User: The target is a PspA/IM30 family protein from Planctomycetaceae.

Target sequence: MSYFTRLTDIVTCNLSDLLDGESDPQVAITQIIVEIERGVASAERSMTTASSTRERLRRELDEHRERIDHWNDQARNWLKTGDERQARLSLICKSEVEDLVAGLTQQLDAAIATCDHMSTTFRALQARLAEAGRRKQGLAQGATLAESETVVPREPESVDSARAERIEDELSRLRAELEGEAD

Starting minibinder: SEEKRRAIRSVRAQIRFAKQQLASYRRQRRAADGSSGEEIARLDRAIEQTKGQIAFLGFVLRILQLQPD

Predicted complex (target, then binder):
Amino acid sequence: MSYFTRLTDIVTCNLSDLLDGESDPQVAITQIIVEIERGVASAERSMTTASSTRERLRRELDEHRERIDHWNDQARNWLKTGDERQARLSLICKSEVEDLVAGLTQQLDAAIATCDHMSTTFRALQARLAEAGRRKQGLAQGATLAESETVVPREPESVDSARAERIEDELSRLRAELEGEAD
Amino acid sequence: SEEKRRAIRSVRAQIRFAKQQLASYRRQRRAADGSSGEEIARLDRAIEQTKGQIAFLGFVLRILQLQPD
């Protein structure tokens, strides 16, 4: 199976749908995470290459634009001295550089679009990796909680409220300690 | 949609450009038989990098094709 064919499914499909029908969701989600991590590494290498190509094309384009300005100035200077023949030859040189610039502009536009699409896809991979990590954690915790709830039922909201109050007290104590140390 | 079609055309053009680049590197590599080991290694790396870029662009294209409008 092509590495990127599988990765396409992973990025575009709901993780629940990808895990449906799997006999061992823990193994399946772990495998999905490995595949996404490989995709992220591959995307980073490709984006570095694409970014370098884009920047090289920018530099080449800037150099040729300076040549256009040079030939334009030469043509104007020749016209000031009345030498129409030399002015015309300078404009021919300018036109030749303009043709090169047109070609490089198209290549630069493609390189910019390449970098943008790769960056969007890279962020999608990173977001999917984070989502898969959360799903894996939930699957592990769900199995642990199911075993605990079978043996020892848990009190609902009152325990959560008490925990929230203890956490707020701890945070207040920590703030007070840090304020005493500041300045 | 028009935006989706433009994006697909743009990525396809980029793939075509990268394939031309790959062909150029492969021609240089064939012509470099007997050259220094550094030149051969540089061309081999460029070939592998370009192949990887084509593969990733193919993935980007498939994602674009599957997106809703």
């Amino acid at each position: 199976m092509s590495y990127f064919t599988r990765l396409t499914d992973i990025v575009t499909c709901n993780l629940s749908d990808l895990l449906d029908g799997e006999s061992d969701p823990q193994v399946a989600i772990t495998q999905i995470i490995v595949e996404i991590e490989r995709g992220v590494a591959s995307a980073e290498r490709s984006m570095t290459t694409a970014s370098s190509t884009r920047e090289r094309l920018r530099r080449e384009l800037d150099e040729h634009r300076e040549r256009i300005d040079h030939w334009n100035d030469q043509a104007r200077n020749w016209l000031k001295t009345g030498d129409e023949r030399q002015a015309r030859l300078s404009l021919i040189c300018k036109s030749e550089v303009e043709d090169l610039v047109a070609g490089l502009t198209q290549q630069l536009d493609a390189a910019i679009a390449t970098c943008d699409h790769m960056s969007t896809t890279f962020r999608a991979l990173q977001a999917r990796l984070a989502e898969a990590g959360r799903r894996k954690q939930g699957l592990a915790q769900g199995a642990t909680l199911a075993e605990s709830e079978t043996v020892v039922p848990r009190e609902p909201e009152s325990v959560d409220s008490a925990r929230a109050e203890r956490i707020e007290d701890e945070l207040s104590r920590l703030r007070a300690e840090l304020e005493g140390e500041a300045d | 949609s028009e935006e989706k079609r433009r994006a697909i055309r743009s990525v396809r053009a980029q793939i075509r450009f990268a394939k031309q680049q790959l062909a150029s590197y492969r021609r240089q590599r064939r012509a470099a038989d007997g050259s220094s080991g550094e030149e051969i290694a540089r061309l081999d790396r460029a070939i592998e990098q370009t192949k990887g870029q084509i593969a990733f662009l193919g993935f980007v294209l498939r994602i674009l094709q599957l997106q809703p409008d």

All structures and binding effects discussed here are computed rather than measured.

In the first round, what does F59I do to the binder?

Expert: F59I is predicted to bind worse than the starting design. On the binder's second helix, F59 nestles against target F4, L7, T8, T121 and L125. With isoleucine, no reliable binding arrangement emerges. The smaller, branched side chain probably cannot fill the space the ring occupies.

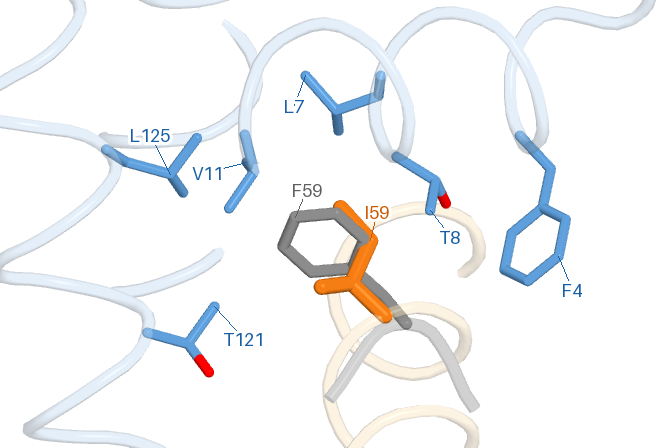
F59I beside target F4, L7, T8, T121 and L125, with the old side chain gray, the new one orange and target residues blue. Each close-up shows one of several predicted models, with close polar atoms joined by dashes; a bond that most other predictions lack is treated as absent in the text.

User: What about G52E?

Expert: The modelled interface improves, and G52E is carried forward. Glycine on the second helix only grazes target S46. Glutamate forms a salt bridge with target R45, a hydrogen bond to S42 and a backbone hydrogen bond with S46. Its reach and negative charge appear well suited to this polar patch.

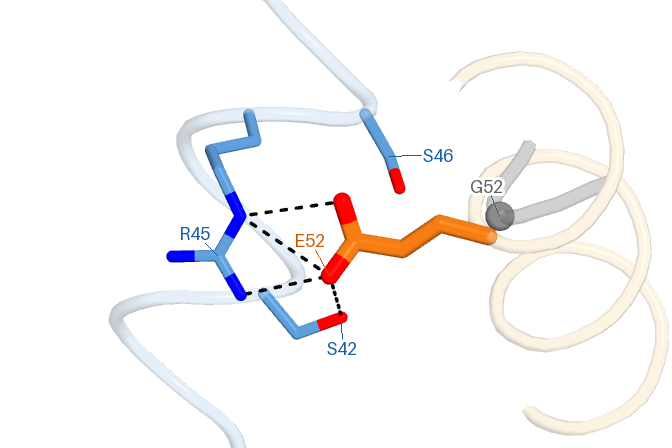
G52E with target S42, R45 and S46.

User: With E52 in place, how does A55F/R62L fare?

Expert: Predicted affinity is far lower. Beforehand, binder A55 rests against target F4 and binder R62 brushes target T8; afterward, the binder cannot be placed with confidence. A ring may be too bulky at position 55, but the two substitutions are not tested separately.

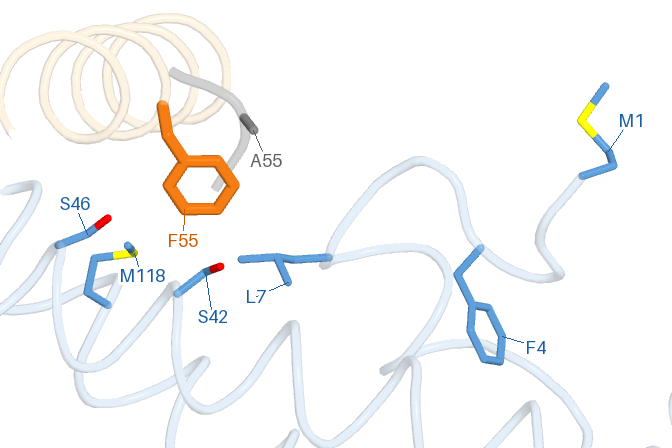
A55F among target M1, F4, L7, S42, S46 and M118.

User: And F59W?

Expert: F59W is computed to be unfavorable. Tryptophan keeps much of phenylalanine's packing, reaches target V11 and hydrogen-bonds to target T8, but binder E52 loses its hydrogen bond to target S42. The larger ring may shift the helix. Since isoleucine also falls short, this site seems to prefer phenylalanine's size and shape.

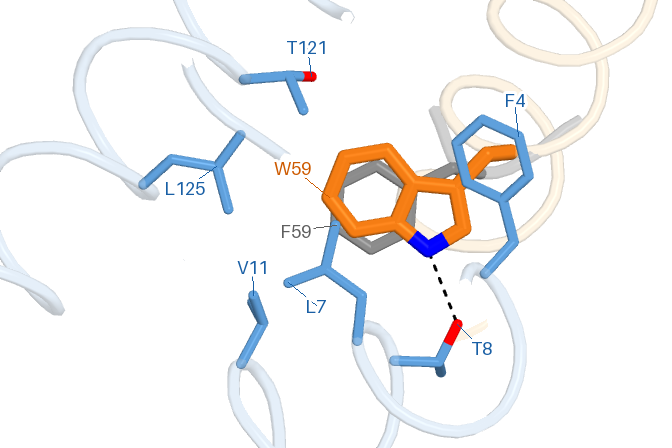
F59W with target F4, L7, T8, V11, T121 and L125.

User: What happens with Q53L/F56N?

Expert: This pair is predicted to bind far worse. Binder Q53 skims target S46, T49, A50 and M118, while binder F56 presses against target A43, S46, M118 and T121. The variant has no dependable pose. Replacing a well-packed ring with a small polar amide is a plausible cause, though this round does not isolate it.

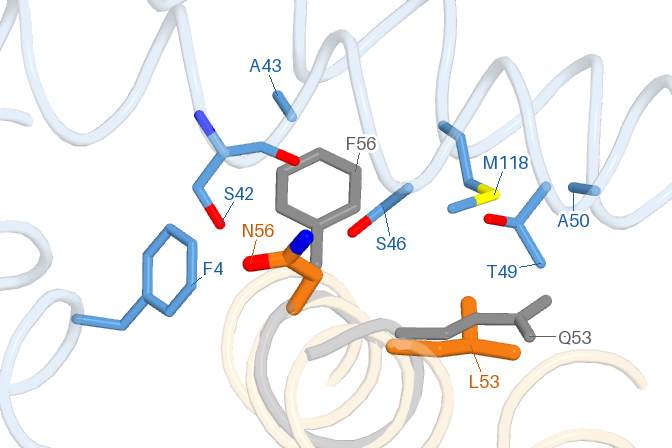
Q53L/F56N laid onto the earlier design's pose, near target F4, A43, S46, T49 and M118.

User: How does A55L/I63L compare with the best design so far?

Expert: Predicted affinity is about the same, so the pair is not kept. Binder L55 meets target F4 just as alanine does. Farther along the second helix, position 63 trades packing against target V11 for glancing contacts with T8, V11, T12 and T121. Neither leucine appears to add substantial packing.

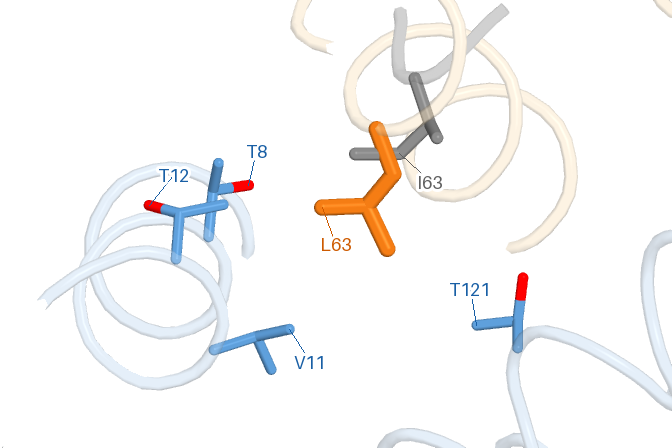
I63L beside target T8, V11, T12 and T121.

User: What does R62Q do?

Expert: The modelled interface is about as good as before, and R62 stays. Glutamine turns a faint contact with target T8 into a hydrogen bond. Such a bond may gain little at the interface's edge, where water can satisfy the same groups.

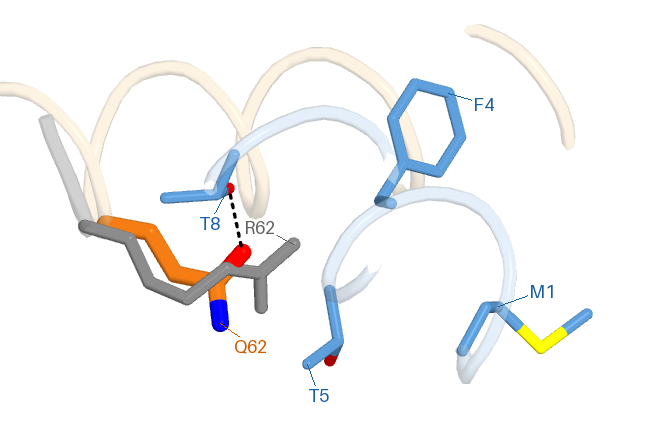
R62Q with target M1, F4, T5 and T8.

User: What is the result for E52K/G58Y?

Expert: It is computed to be strongly unfavorable. Binder E52 pairs with target R45, whereas binder G58 has no consistent partner, and the variant yields no trustworthy complex. Lysine would put a positive charge beside that arginine, so repulsion is a reasonable inference, although the tyrosine may also contribute.

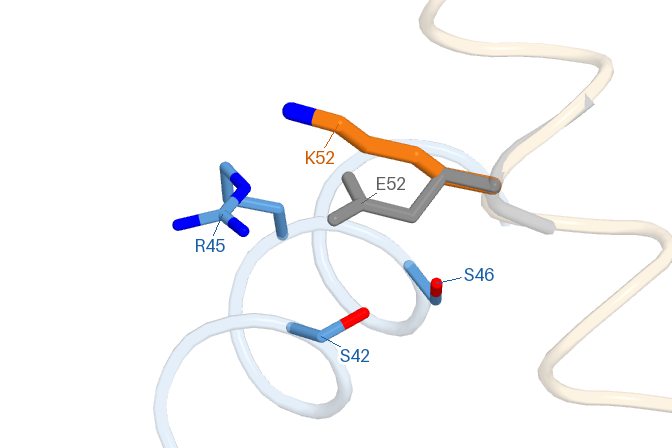
E52K laid onto the earlier design's pose, with target S42, R45 and S46.

User: How about V11L/Q53W?

Expert: Predicted affinity is much lower. V11, on the binder's first helix, leans on target H117, and binder Q53 lies lightly against the patch around target T49. Both replacements are larger and could crowd the interface, but the variant's placement is too uncertain to blame either.

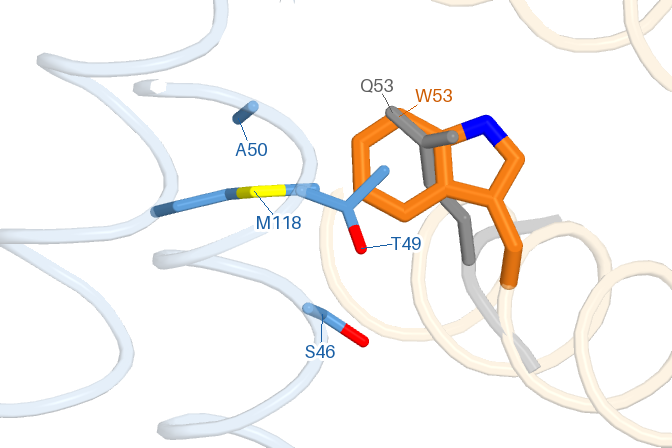
Q53W near target S46, T49, A50 and M118.

User: What comes of L57V/I63L?

Expert: The modelled interface improves greatly, making this the best design so far. Binder V57 keeps leucine's contact with target M118 and adds T114, while binder L63 meets target V11 as isoleucine does. Elsewhere, binder Q14 gains a hydrogen bond to the backbone of target A111, and binder F17 and F56 reach target A110 and L125, respectively.

The shorter valine may let both helices settle closer. I63L makes little difference when paired with A55L, which points toward L57V, but neither is tested alone.

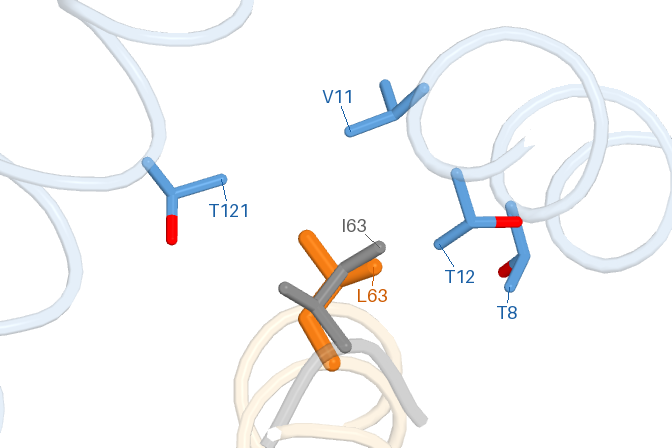
I63L with target T8, V11, T12 and T121.

User: On that background, what does Q14L do?

Expert: Q14L is predicted to bind worse. Leucine still lies against target A111 and T114 but cannot hydrogen-bond to the A111 backbone. Binder E52 also loses its bond to target S42, and binder F56 its contact with target L125. The glutamine amide therefore seems to help align the whole binder.

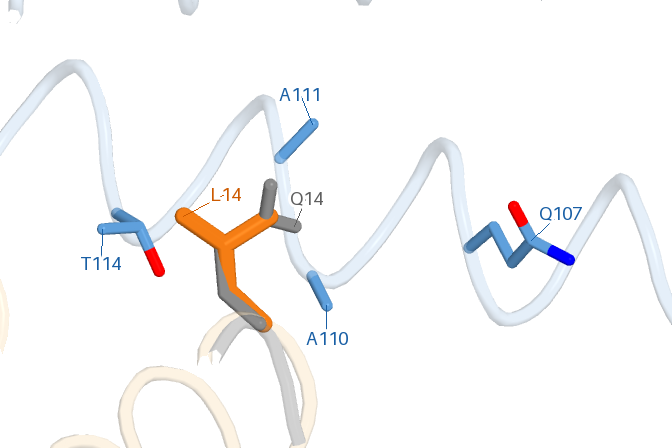
Q14L beside target Q107, A110, A111 and T114.

User: How does Q53L/F56N fare now that V57 and L63 are present?

Expert: The modelled interface deteriorates sharply. Binder position 53 shifts from target T49 to S46. Binder N56 hydrogen-bonds to target S42 and S46 and touches L7, but gives up the ring's packing against F4, A43, T121 and L125. Binder A7 and V57 also lose target H117 and M118, respectively, and binder Q14 loses its hydrogen bond. The new polar bonds apparently cannot replace broad aromatic packing.

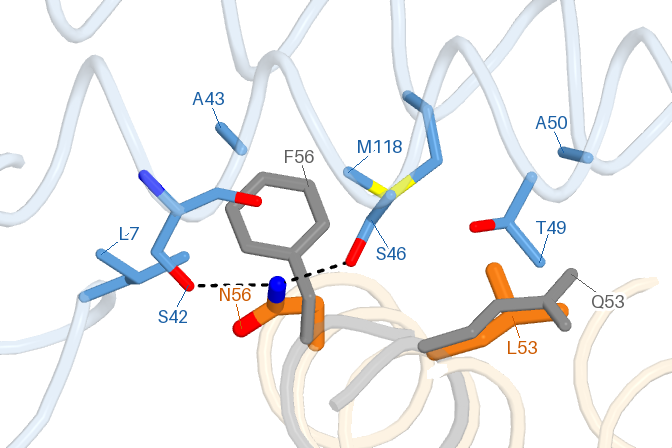
Q53L/F56N among target L7, S42, A43, S46, T49 and M118.

User: And Q21D/Q53L?

Expert: Predicted affinity is higher, and both substitutions are carried forward. On the first helix, Q21 scarcely reaches target R56, whereas the negatively charged D21 forms a salt bridge with it. Binder L53 keeps glutamine's contact with target T49 and adds S46 and M118, and binder Q14 picks up target A110.

Either substitution could supply the gain. Because leucine is accommodated here, F56N looks like the main liability in Q53L/F56N.

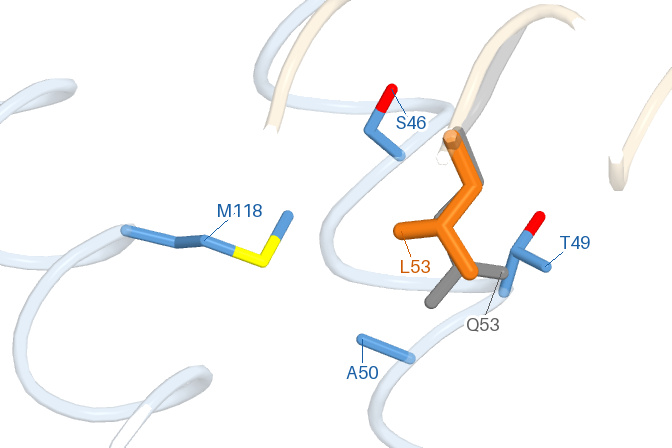
Q53L with target S46, T49, A50 and M118.

User: What happens with F17Q/F56K?

Expert: That variant is predicted to bind much worse. Binder F17 covers target Q107 and A110, and binder F56 fills the site lined by target F4, A43, M118 and L125. Without these rings, no convincing bound arrangement appears. Burying lysine's charge is probably costly, though the share due to F17Q is unknown.

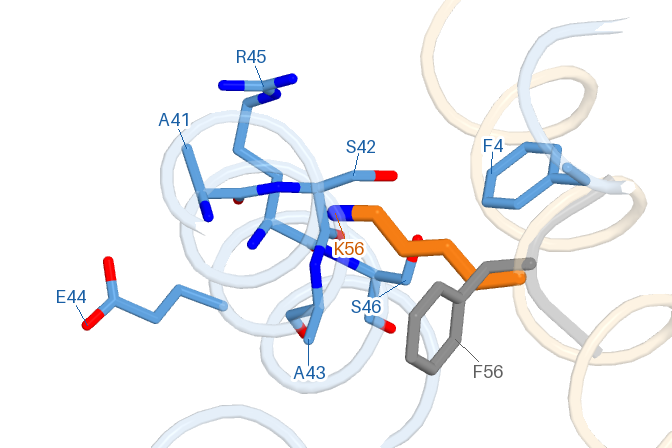
F56K laid onto the earlier design's pose, near target F4, S42, A43, R45 and S46.

User: What does A18T/A55L do?

Expert: Predicted binding is essentially unchanged, so neither is kept. Binder position 18 has no lasting target contact as alanine or threonine, and position 55 meets target F4 either way. Binder L53 gains target A50, while binder E52 and V57 lose packing against target R45 and M118, respectively. These shifts may roughly cancel.

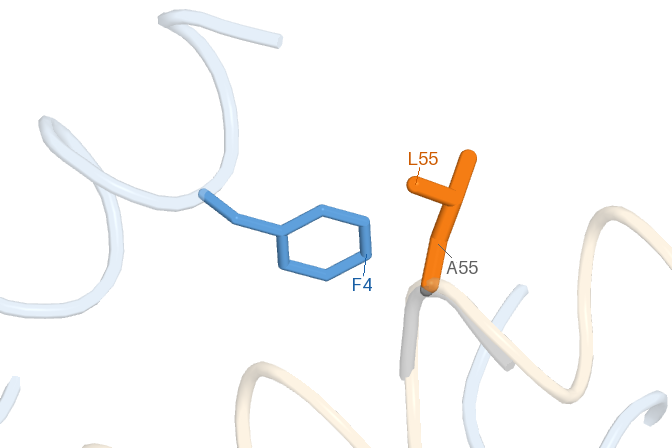
A55L beside target F4.

User: Which design ranks best overall?

Expert: The one carrying Q21D/G52E/Q53L/L57V/I63L. It is predicted to bind far better than the start, and its interface is modelled with confidence.

Its sequence: SEEKRRAIRSVRAQIRFAKQDLASYRRQRRAADGSSGEEIARLDRAIEQTKELIAFVGFVLRLLQLQPD

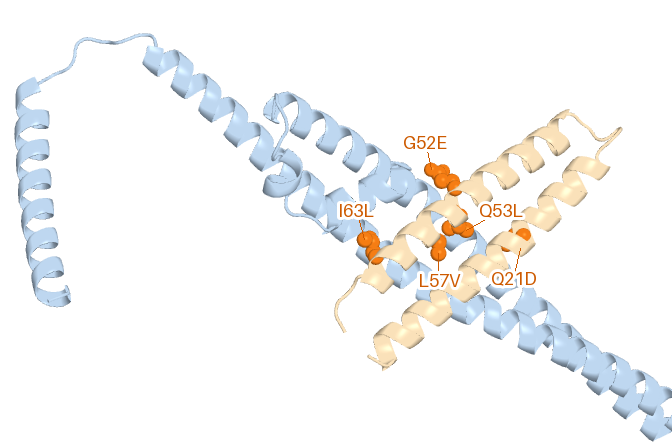
The whole final complex, with the target pale blue, the binder pale orange and side chains that differ from the start as orange spheres.

User: What does this target want from a binder?

Expert: The predictions favor a hydrophobic core on the binder's second helix, with phenylalanines at 56 and 59 against the target surface around F4, T121 and L125. Binder L53, V57 and V60 add aliphatic packing around target M118. On the first helix, A7 and V11 meet target H117, and F17 covers target Q107 and A110.

Around that core, they favor matched polar groups: glutamate at binder 52 for target R45 and S42, glutamine at binder 14 for the backbone of target A111, and possibly aspartate at binder 21 for target R56.

They argue against isoleucine or tryptophan at binder 59 and leucine at 14. Paired substitutions also suggest, less certainly, avoiding polar or charged side chains at 56, positive charge at 52, and bulky rings at 53 or 55.